Antibody Fv variants against a bacterial cytotoxic translational repressor

This site asks a binder to handle two kinds of chemistry at once. One helix mixes glutamates, lysines and an asparagine, which are costly to bury without polar partners, while a second helix and nearby strands offer leucines and isoleucines that suit nonpolar packing. The target is the cytotoxic translational repressor of a bacterial toxin-antitoxin stability system.

Target sequence: MTREFVILPEFEKSWNKMGLTAENLRELEIYLCLHPENGDVVPGTGGLRKLRWSAQGKGKRGGARVIYVDFAYYEKIYLLGVYPKSVKINLSETEKAEIKRLIKILEQELKNK

Starting Fv: VH: QVQLQESGPGLVKPSETLSLTCTVSGFLAVIATVHWVRQAPGKGLEWLGVIRLLFPPNYNTPFTSRLTISVDTSKNQFSLKLSSVTAADTAVYYCAREYYSGLDHWGQGTLVTVSS VL: EIVLTQSPDFQSVTPKEKVTITCRASQSVRNYLHWYQQKPDQSPKLLIKHISSLVSGIPSRFSGSGSGTDFTLTINSLEAEDAATYYCQQDYSLLSTFGQGTKLEIK

Computed backbone of the complex, before any changes:
């Protein structure tokens, strides 16, 4: 299975600030092409996934939480965000509903193309 | 075309809450990063805070107890509320979009005067 | 808090001359340093991002340099339309900051 990756600017900025490289990003992309379903689905969001991931050669500093959506029908993965494992994100029911609307908007953009 | 436009009352009484809206077009508010910046008359730019996808807003330290930034995705709007205002809060208020890095598009700004 | 200190606060310059404006950060901001131009009664305008990357549509007489804590905005052959206030900004920290501004006037 192949996937086209859509990398949001916020993901790219956070990735760079964490000291992760373009090679590390290629590693993540390869992993997700092989295992697009390995991130845990966040309930109530309509498909947001959270993946625990570690960059090769970075040790403890390479630990990351990757936030993505896999639109399997369109063969596209959106990389939405990334943060160090020390950061905790607890989504309220309101925030989950907003993310569900986001995912619908992204899917609609895909349908219109 | 990417556009941002601030709106709200031009006059606010001391001790009340300043409330502003930033209406955006040409990009989706739900996935955007938007900053609020103000400028007192004749003074420099003061960063107030930012709202990003997936994270709570970050606020400049002096404002953490008074400032709330939010987004309404159904209206493609961002909001700023600043409570307990004084004359020192008189300024032009801007919203601005961050794309990767840097504030590449700014609203025209809206002047808010705090006066009795 | 990362403090950005600009120098000078104001400068009166003759057209066609080279102008330099400096920005010093209280700690390293890596390459997350940007420059803005603000003309009277206008919103700020992004000129340069990431120290030296010129934004599309900005004249090539503007350039940026520096690293880490010490940064410079240069205007080669100043034009009258460049009279404005210039700000540096860092967004390396979650708490972004601006320099105090440098006002350029034309003699």
């Amino acid at each position: 299975m192949t996937r086209e990756f859509v990398i949001l600017p916020e993901f790219e900025k956070s990735w760079n600030k964490m000291g992760l490289t373009a090679e590390n990003l290629r590693e993540l992309e390869i992993y997700l092409c092989l295992h697009p379903e390995n991130g845990d689905v966040v309930p109530g969001t309509g498909g947001l996934r959270k993946l625990r991931w570690s960059a090769q050669g970075k040790g403890k500093r390479g630990g990351a939480r990757v936030i993505y959506v896999d639109f399997a029908y369109y063969e596209k993965i959106y990389l939405l965000g990334v943060y160090p494992k020390s950061v905790k994100i607890n989504l309220s029911e309101t925030e989950k509903a907003e993310i569900k609307r986001l995912i619908k908007i992204l899917e609609q953009e895909l349908k219109n193309k | 075309q990417v556009q941002l436009q601030e709106s709200g009352p031009g006059l606010v009484k001391p001790s009340e809450t300043l409330s502003l809206t930033c209406t955006v077009s040409g990009f989706l508010a739900v996935i955007a990063t938007v900053h609020w910046v103000r400028q007192a008359p004749g003074k420099g730019l003061e960063w107030l805070g930012v709202i990003r996808l997936l994270f709570p807003p970050n606020y400049n330290t002096p404002f953490t107890s008074r400032l709330t930034i939010s987004v309404d995705t159904s209206k493609n709007q961002f909001s700023l509320k600043l409570s307990s205002v004084t004359a020192a809060d008189t300024a032009v208020y801007y919203c601005a979009r961050e794309y990767y890095s840097g504030l590449d598009h700014w609203g025209q700004g809206t002047l808010v005067t705090v006066s009795s | 808090e990362i403090v950005l200190t600009q120098s000078p606060d104001f400068q009166s310059v003759t057209p066609k001359e080279k102008v330099t404006i400096t920005c010093r950060a209280s700690q390293s901001v890596r390459n997350y340093l940007h420059w803005y131009q603000q003309k009277p009664d206008q919103s700020p305008k992004l000129l340069i991002k990431h120290i030296s990357s010129l934004v599309s549509g900005i004249p090539s007489r503007f350039s940026g340099s520096g690293s880490g804590t010490d940064f410079t905005l240069t205007i080669n052959s100043l034009e009258a339309e460049d009279a404005a206030t210039y700000y540096c900004q860092q967004d390396y920290s979650l708490l972004s900051t601006f320099g105090q501004g440098t006002k350029l006037e034309i003699k």

Every structure and outcome here is a computational prediction, and none comes from an assay. Binder residues carry VH or VL, and all others belong to the target. Numbering is sequential along each chain. Each variant is built on and compared with the parent, the best design so far.

1. Once VL D91F is introduced, the predicted interaction weakens sharply. In the parent, this CDR-L3 aspartate forms a salt bridge with K13 and a backbone hydrogen bond to K17. The variant cannot be placed reliably, but a bulky, uncharged ring would plausibly deprive K13 of a partner.

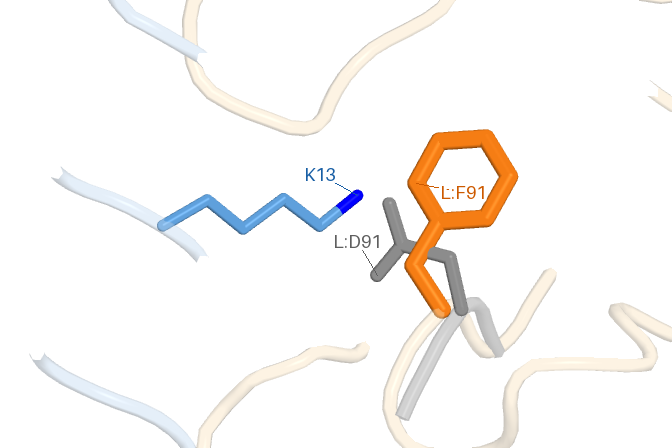
VL D91F beside target K13, overlaid on the parent's pose, with the old side chain gray, the new one orange and target residues blue. Dashes in these pictures mark polar contacts in a single prediction; the text goes by what most predictions agree on, which may be fewer bonds.

2. The VH Y100R + VL R30D variant's affinity is estimated to be far below the parent's. The CDR-H3 tyrosine lies against P9, E12 and K13, and both original residues hydrogen-bond to N16. No dependable pose emerges, so lost ring packing and the charge reversal both remain suspects.

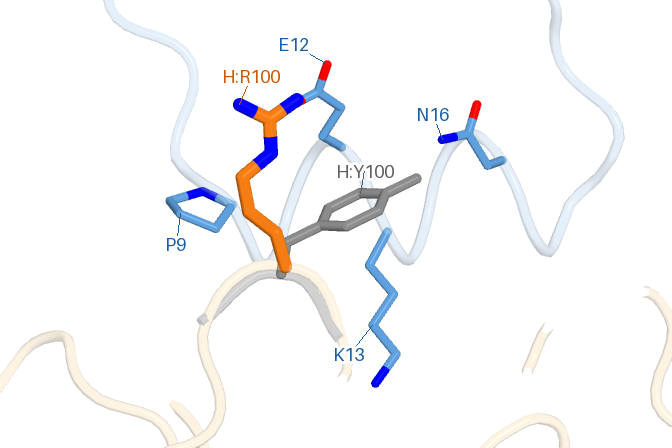
VH Y100R overlaid on the parent's pose, with target P9, E12, K13 and N16.

3. Consequence of VH R52S + VL S93A: weakened predicted binding. VH R52 pairs with E10, albeit near the like-charged K13, whereas VL S93 only grazes K17. Losing the salt bridge is the likelier cost, though the edits are not separated and the new pose is uncertain.

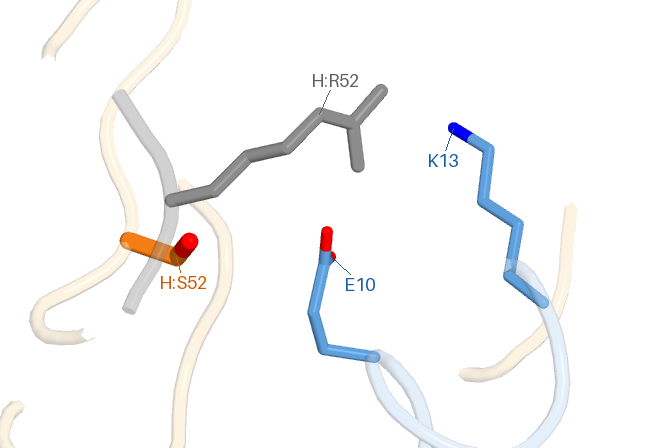
VH R52S with target E10 and K13.

4. With VH R52N + VL Y32D in place, the binder is predicted to fall far short of the parent. Asparagine cannot balance the charge of E10, and aspartate lacks the ring that rests on K13 and K17. Either could matter, but the variant's own contacts are unresolved.

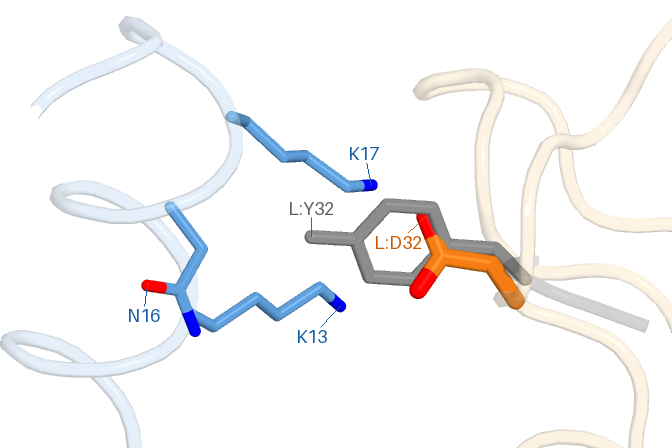
VL Y32D with target K13, N16 and K17.

5. Bottom line on VH I31W: predicted binding is about the same. The isoleucine touches L102, while tryptophan reaches L8, Y78 and L106 instead. This looks like an even trade of hydrophobic contacts, and the edit is not kept.

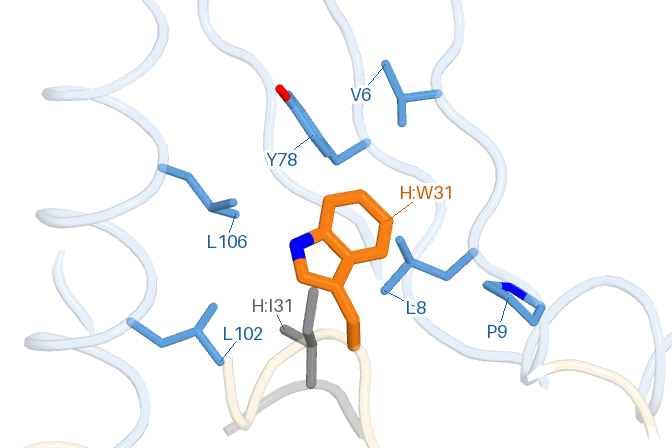
VH I31W among target L8, Y78, L102 and L106.

6. Once VH E98W + VL Y32Q goes in, the modelled interaction weakens greatly. Both original residues engage K13, the glutamate through a salt bridge and the tyrosine through packing. Removing both probably leaves that lysine poorly held, although there is no trustworthy pose to check.

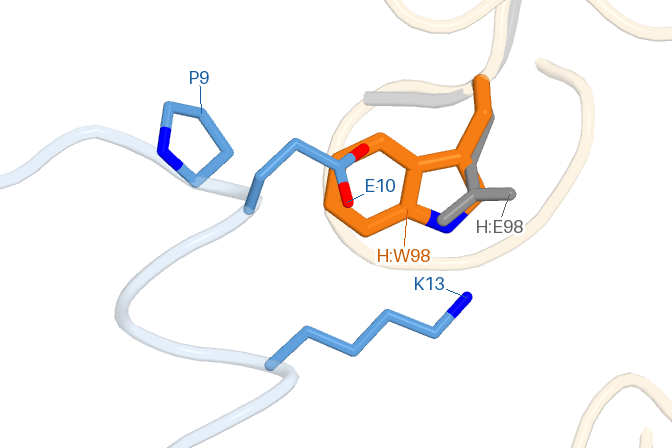
VH E98W overlaid on the parent's pose, with target P9, E10 and K13.

7. For VH L28V + VH Y100F, estimated affinity is much lower than the parent's. Valine shortens a side chain that meets I105, and phenylalanine lacks the hydroxyl available to bond with N16. The changes look conservative, yet the pose becomes uncertain, and neither can be blamed alone.

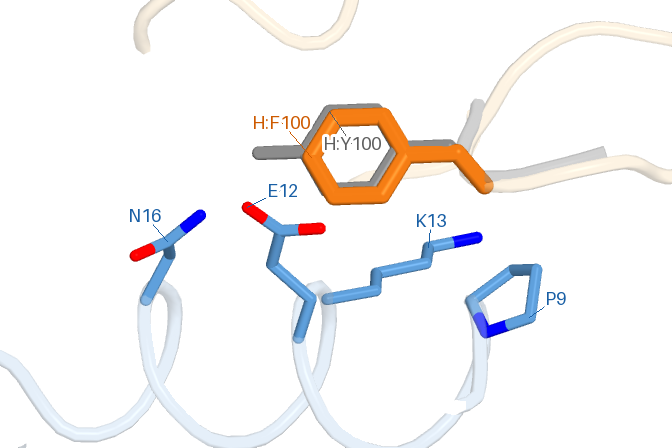
VH Y100F with target P9, E12, K13 and N16.

8. Consequence of VH N58G: strengthened predicted binding, making this the new parent. Neither residue at this CDR-H2 position keeps contact with the target, but VL R30 and VL Y32 gain hydrogen bonds to N16. Glycine may let the loop settle differently; local contacts do not explain the gain.

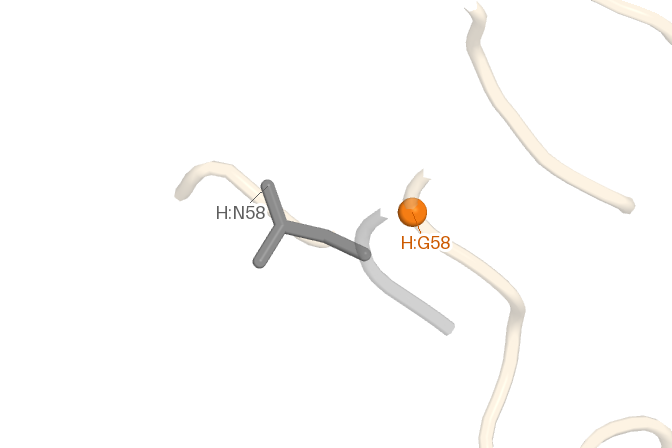
VH N58G, with no target residue close enough to draw.

9. With VH V30G + VL L94D in place, the binder is predicted to outperform the parent by a wide margin, and both edits carry forward. Glycine gives up most of valine's contact with L102, which VH L28 now reaches. VL position 94 has no persistent contact before or after. Extra room in CDR-H1 may help, as may longer-range attraction between aspartate and the target's lysines.

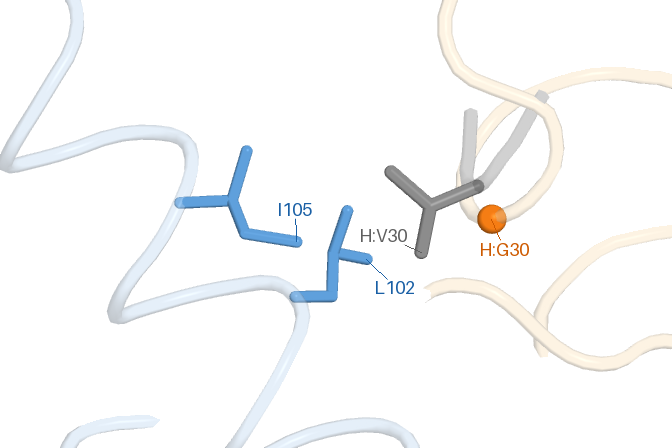
VH V30G with target L102 and I105.

10. Bottom line on VH Y100F + VL S93R: much poorer predicted binding. The ring shifts from E12 and K13 to P9 and E12, and arginine loses serine's light touch on K17. VL Y32 also lets go of K13 and N16. Both variants containing VH Y100F fare badly, which suggests the hydroxyl matters without isolating it.

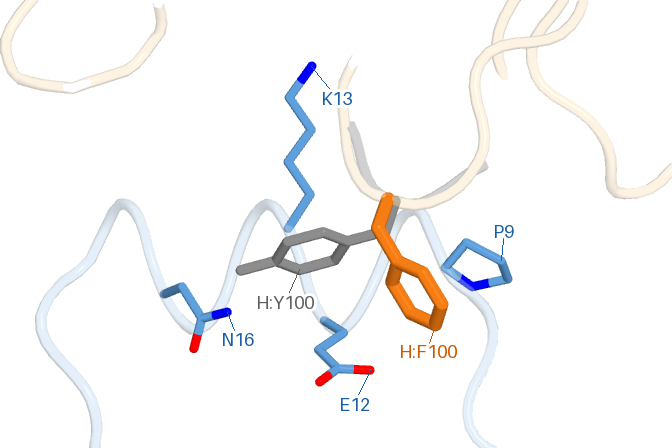
VH Y100F beside target P9, E12, K13 and N16.

11. Once VH A32T + VL R30S is introduced, the computed interaction weakens. VH position 32 has no steady contact either way. Serine drops arginine's hydrogen bond to N16, and VL Y32 loses its own, which a new bond from VH Y100 to N16 apparently fails to offset.

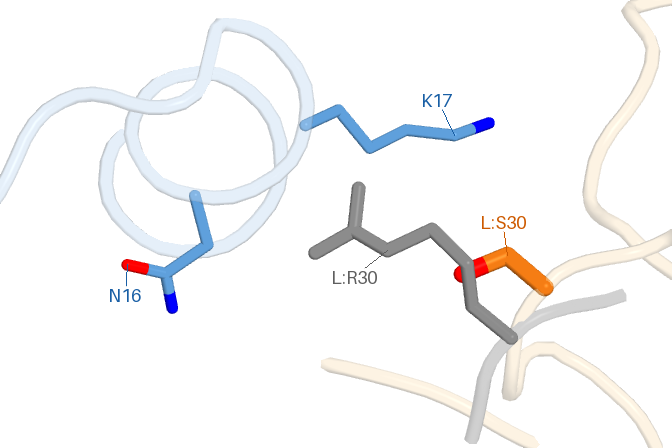
VL R30S with target N16 and K17.

12. The VH F55R + VH S101G variant's affinity is estimated to be higher, so it becomes the parent. Arginine keeps phenylalanine's contact with Y83 but not I89, and glycine gives up a marginal contact with K13. VH L54 gains a backbone hydrogen bond to Y83 and packing against I99, while VH Y100 bonds to the I7 backbone. These gains may outweigh losses such as VH L53 leaving L102, but the credit belongs to the pair.

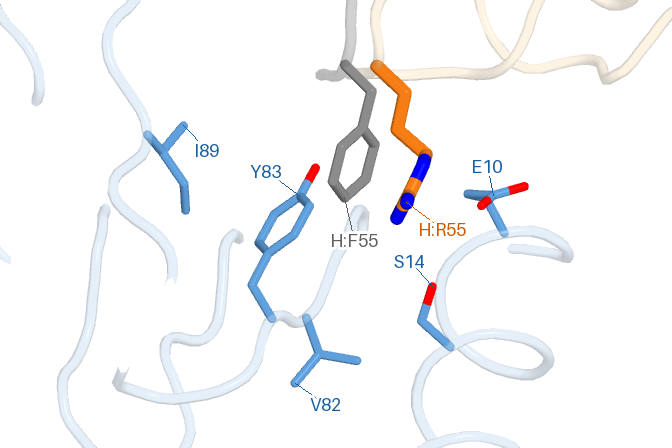
VH F55R with target E10, S14, V82, Y83 and I89.

13. Consequence of VH R55G: greatly weakened binding in the model. Glycine makes a backbone hydrogen bond to Y83 but has no side chain to lay against it. Packing on L80, L102 and K13 is also lost elsewhere, suggesting that bulk here helps seat the whole interface.

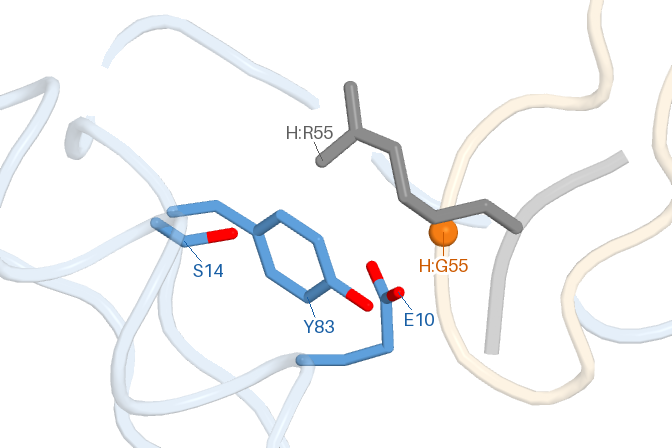
VH R55G with target E10, S14 and Y83.

14. With VH R52H + VL Y32D in place, the binder is expected to underperform the parent badly. Histidine, mostly neutral, still touches E10 but forms no salt bridge. Aspartate holds neither K13 nor K17, so an opposite charge does not automatically replace a ring lying along lysine side chains.

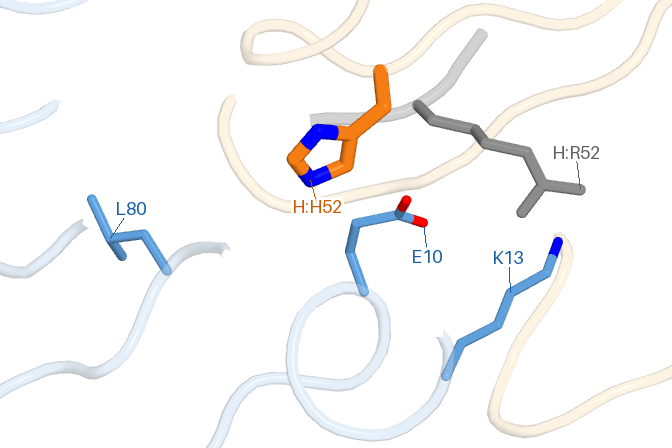
VH R52H with target E10, K13 and L80.

15. Bottom line on VH R52K + VH L53M: poorer predicted binding. Lysine preserves the E10 salt bridge, and methionine keeps L80 while adding L102, so their own contacts do not explain the drop. The cost may lie elsewhere: VH L54 loses its bond to Y83, VH L28 leaves L102, and VH Y100 leaves L8.

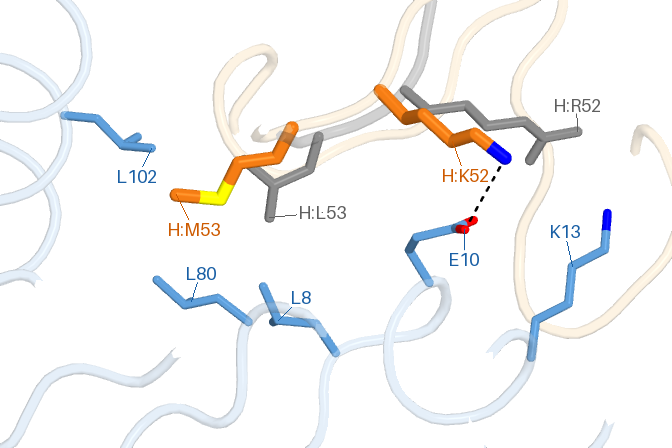
VH R52K + VH L53M with target L8, E10, K13, L80 and L102.

16. For VH G30Y, estimated affinity is lower than the parent's. Tyrosine covers L102 and I105, far more than glycine does, but VH L28 loses L102. That contact is also missing with valine at VH position 30, so a side chain here may compete with its neighbour.

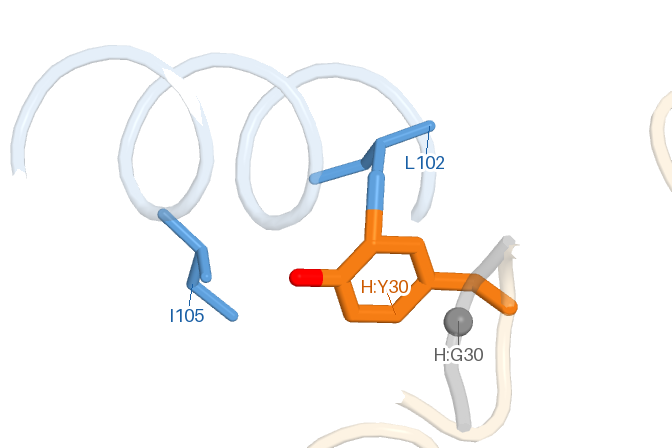
VH G30Y with target L102 and I105.

The best design overall is variant 12, predicted to bind far better than the start and modelled with a confident interface. It carries VH V30G + VH F55R + VH N58G + VH S101G + VL L94D.

Final Fv: VH: QVQLQESGPGLVKPSETLSLTCTVSGFLAGIATVHWVRQAPGKGLEWLGVIRLLRPPGYNTPFTSRLTISVDTSKNQFSLKLSSVTAADTAVYYCAREYYGGLDHWGQGTLVTVSS VL: EIVLTQSPDFQSVTPKEKVTITCRASQSVRNYLHWYQQKPDQSPKLLIKHISSLVSGIPSRFSGSGSGTDFTLTINSLEAEDAATYYCQQDYSDLSTFGQGTKLEIK

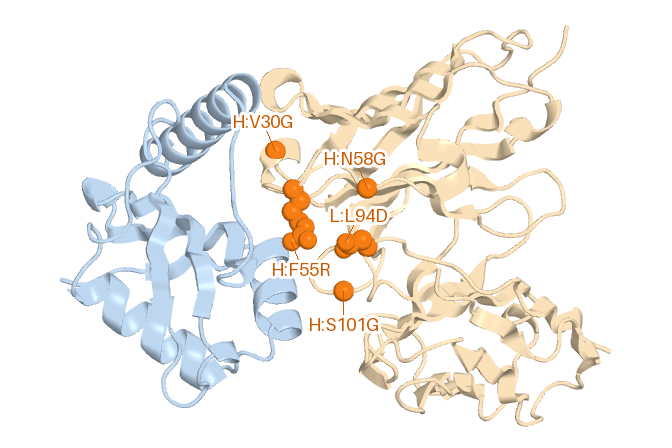
The final complex, with the target pale blue, the binder pale orange and side chains that differ from the start as orange spheres.

On the charged helix, the predictions favor complementary charges flanked by aromatic rings. That means acids at VL D91 and VH E98 for K13, arginine at VH R52 for E10, and a long hydrogen-bond donor at VL R30 for the N16 and K17 backbone. Tyrosines supply the packing: VL Y32 on K13 and K17, VL Y92 on K17, and VH Y99 and VH Y100 around P9.

On the nonpolar surface, they favor hydrophobic side chains at VH L28 and VH I31 around L102, and at VH L53 and VH L54 around L80, plus enough bulk at VH position 55 to cover Y83. Glycine suits VH positions 30 and 58.

They argue against removing the salt bridges, replacing VH Y100 or VL Y32, shortening VL R30, filling VH position 30 with a large ring, or stripping VH position 55 of its side chain. Among these warnings, only those for VL position 91 and VH positions 30 and 55 rest on single edits; the rest are inferred from pairs.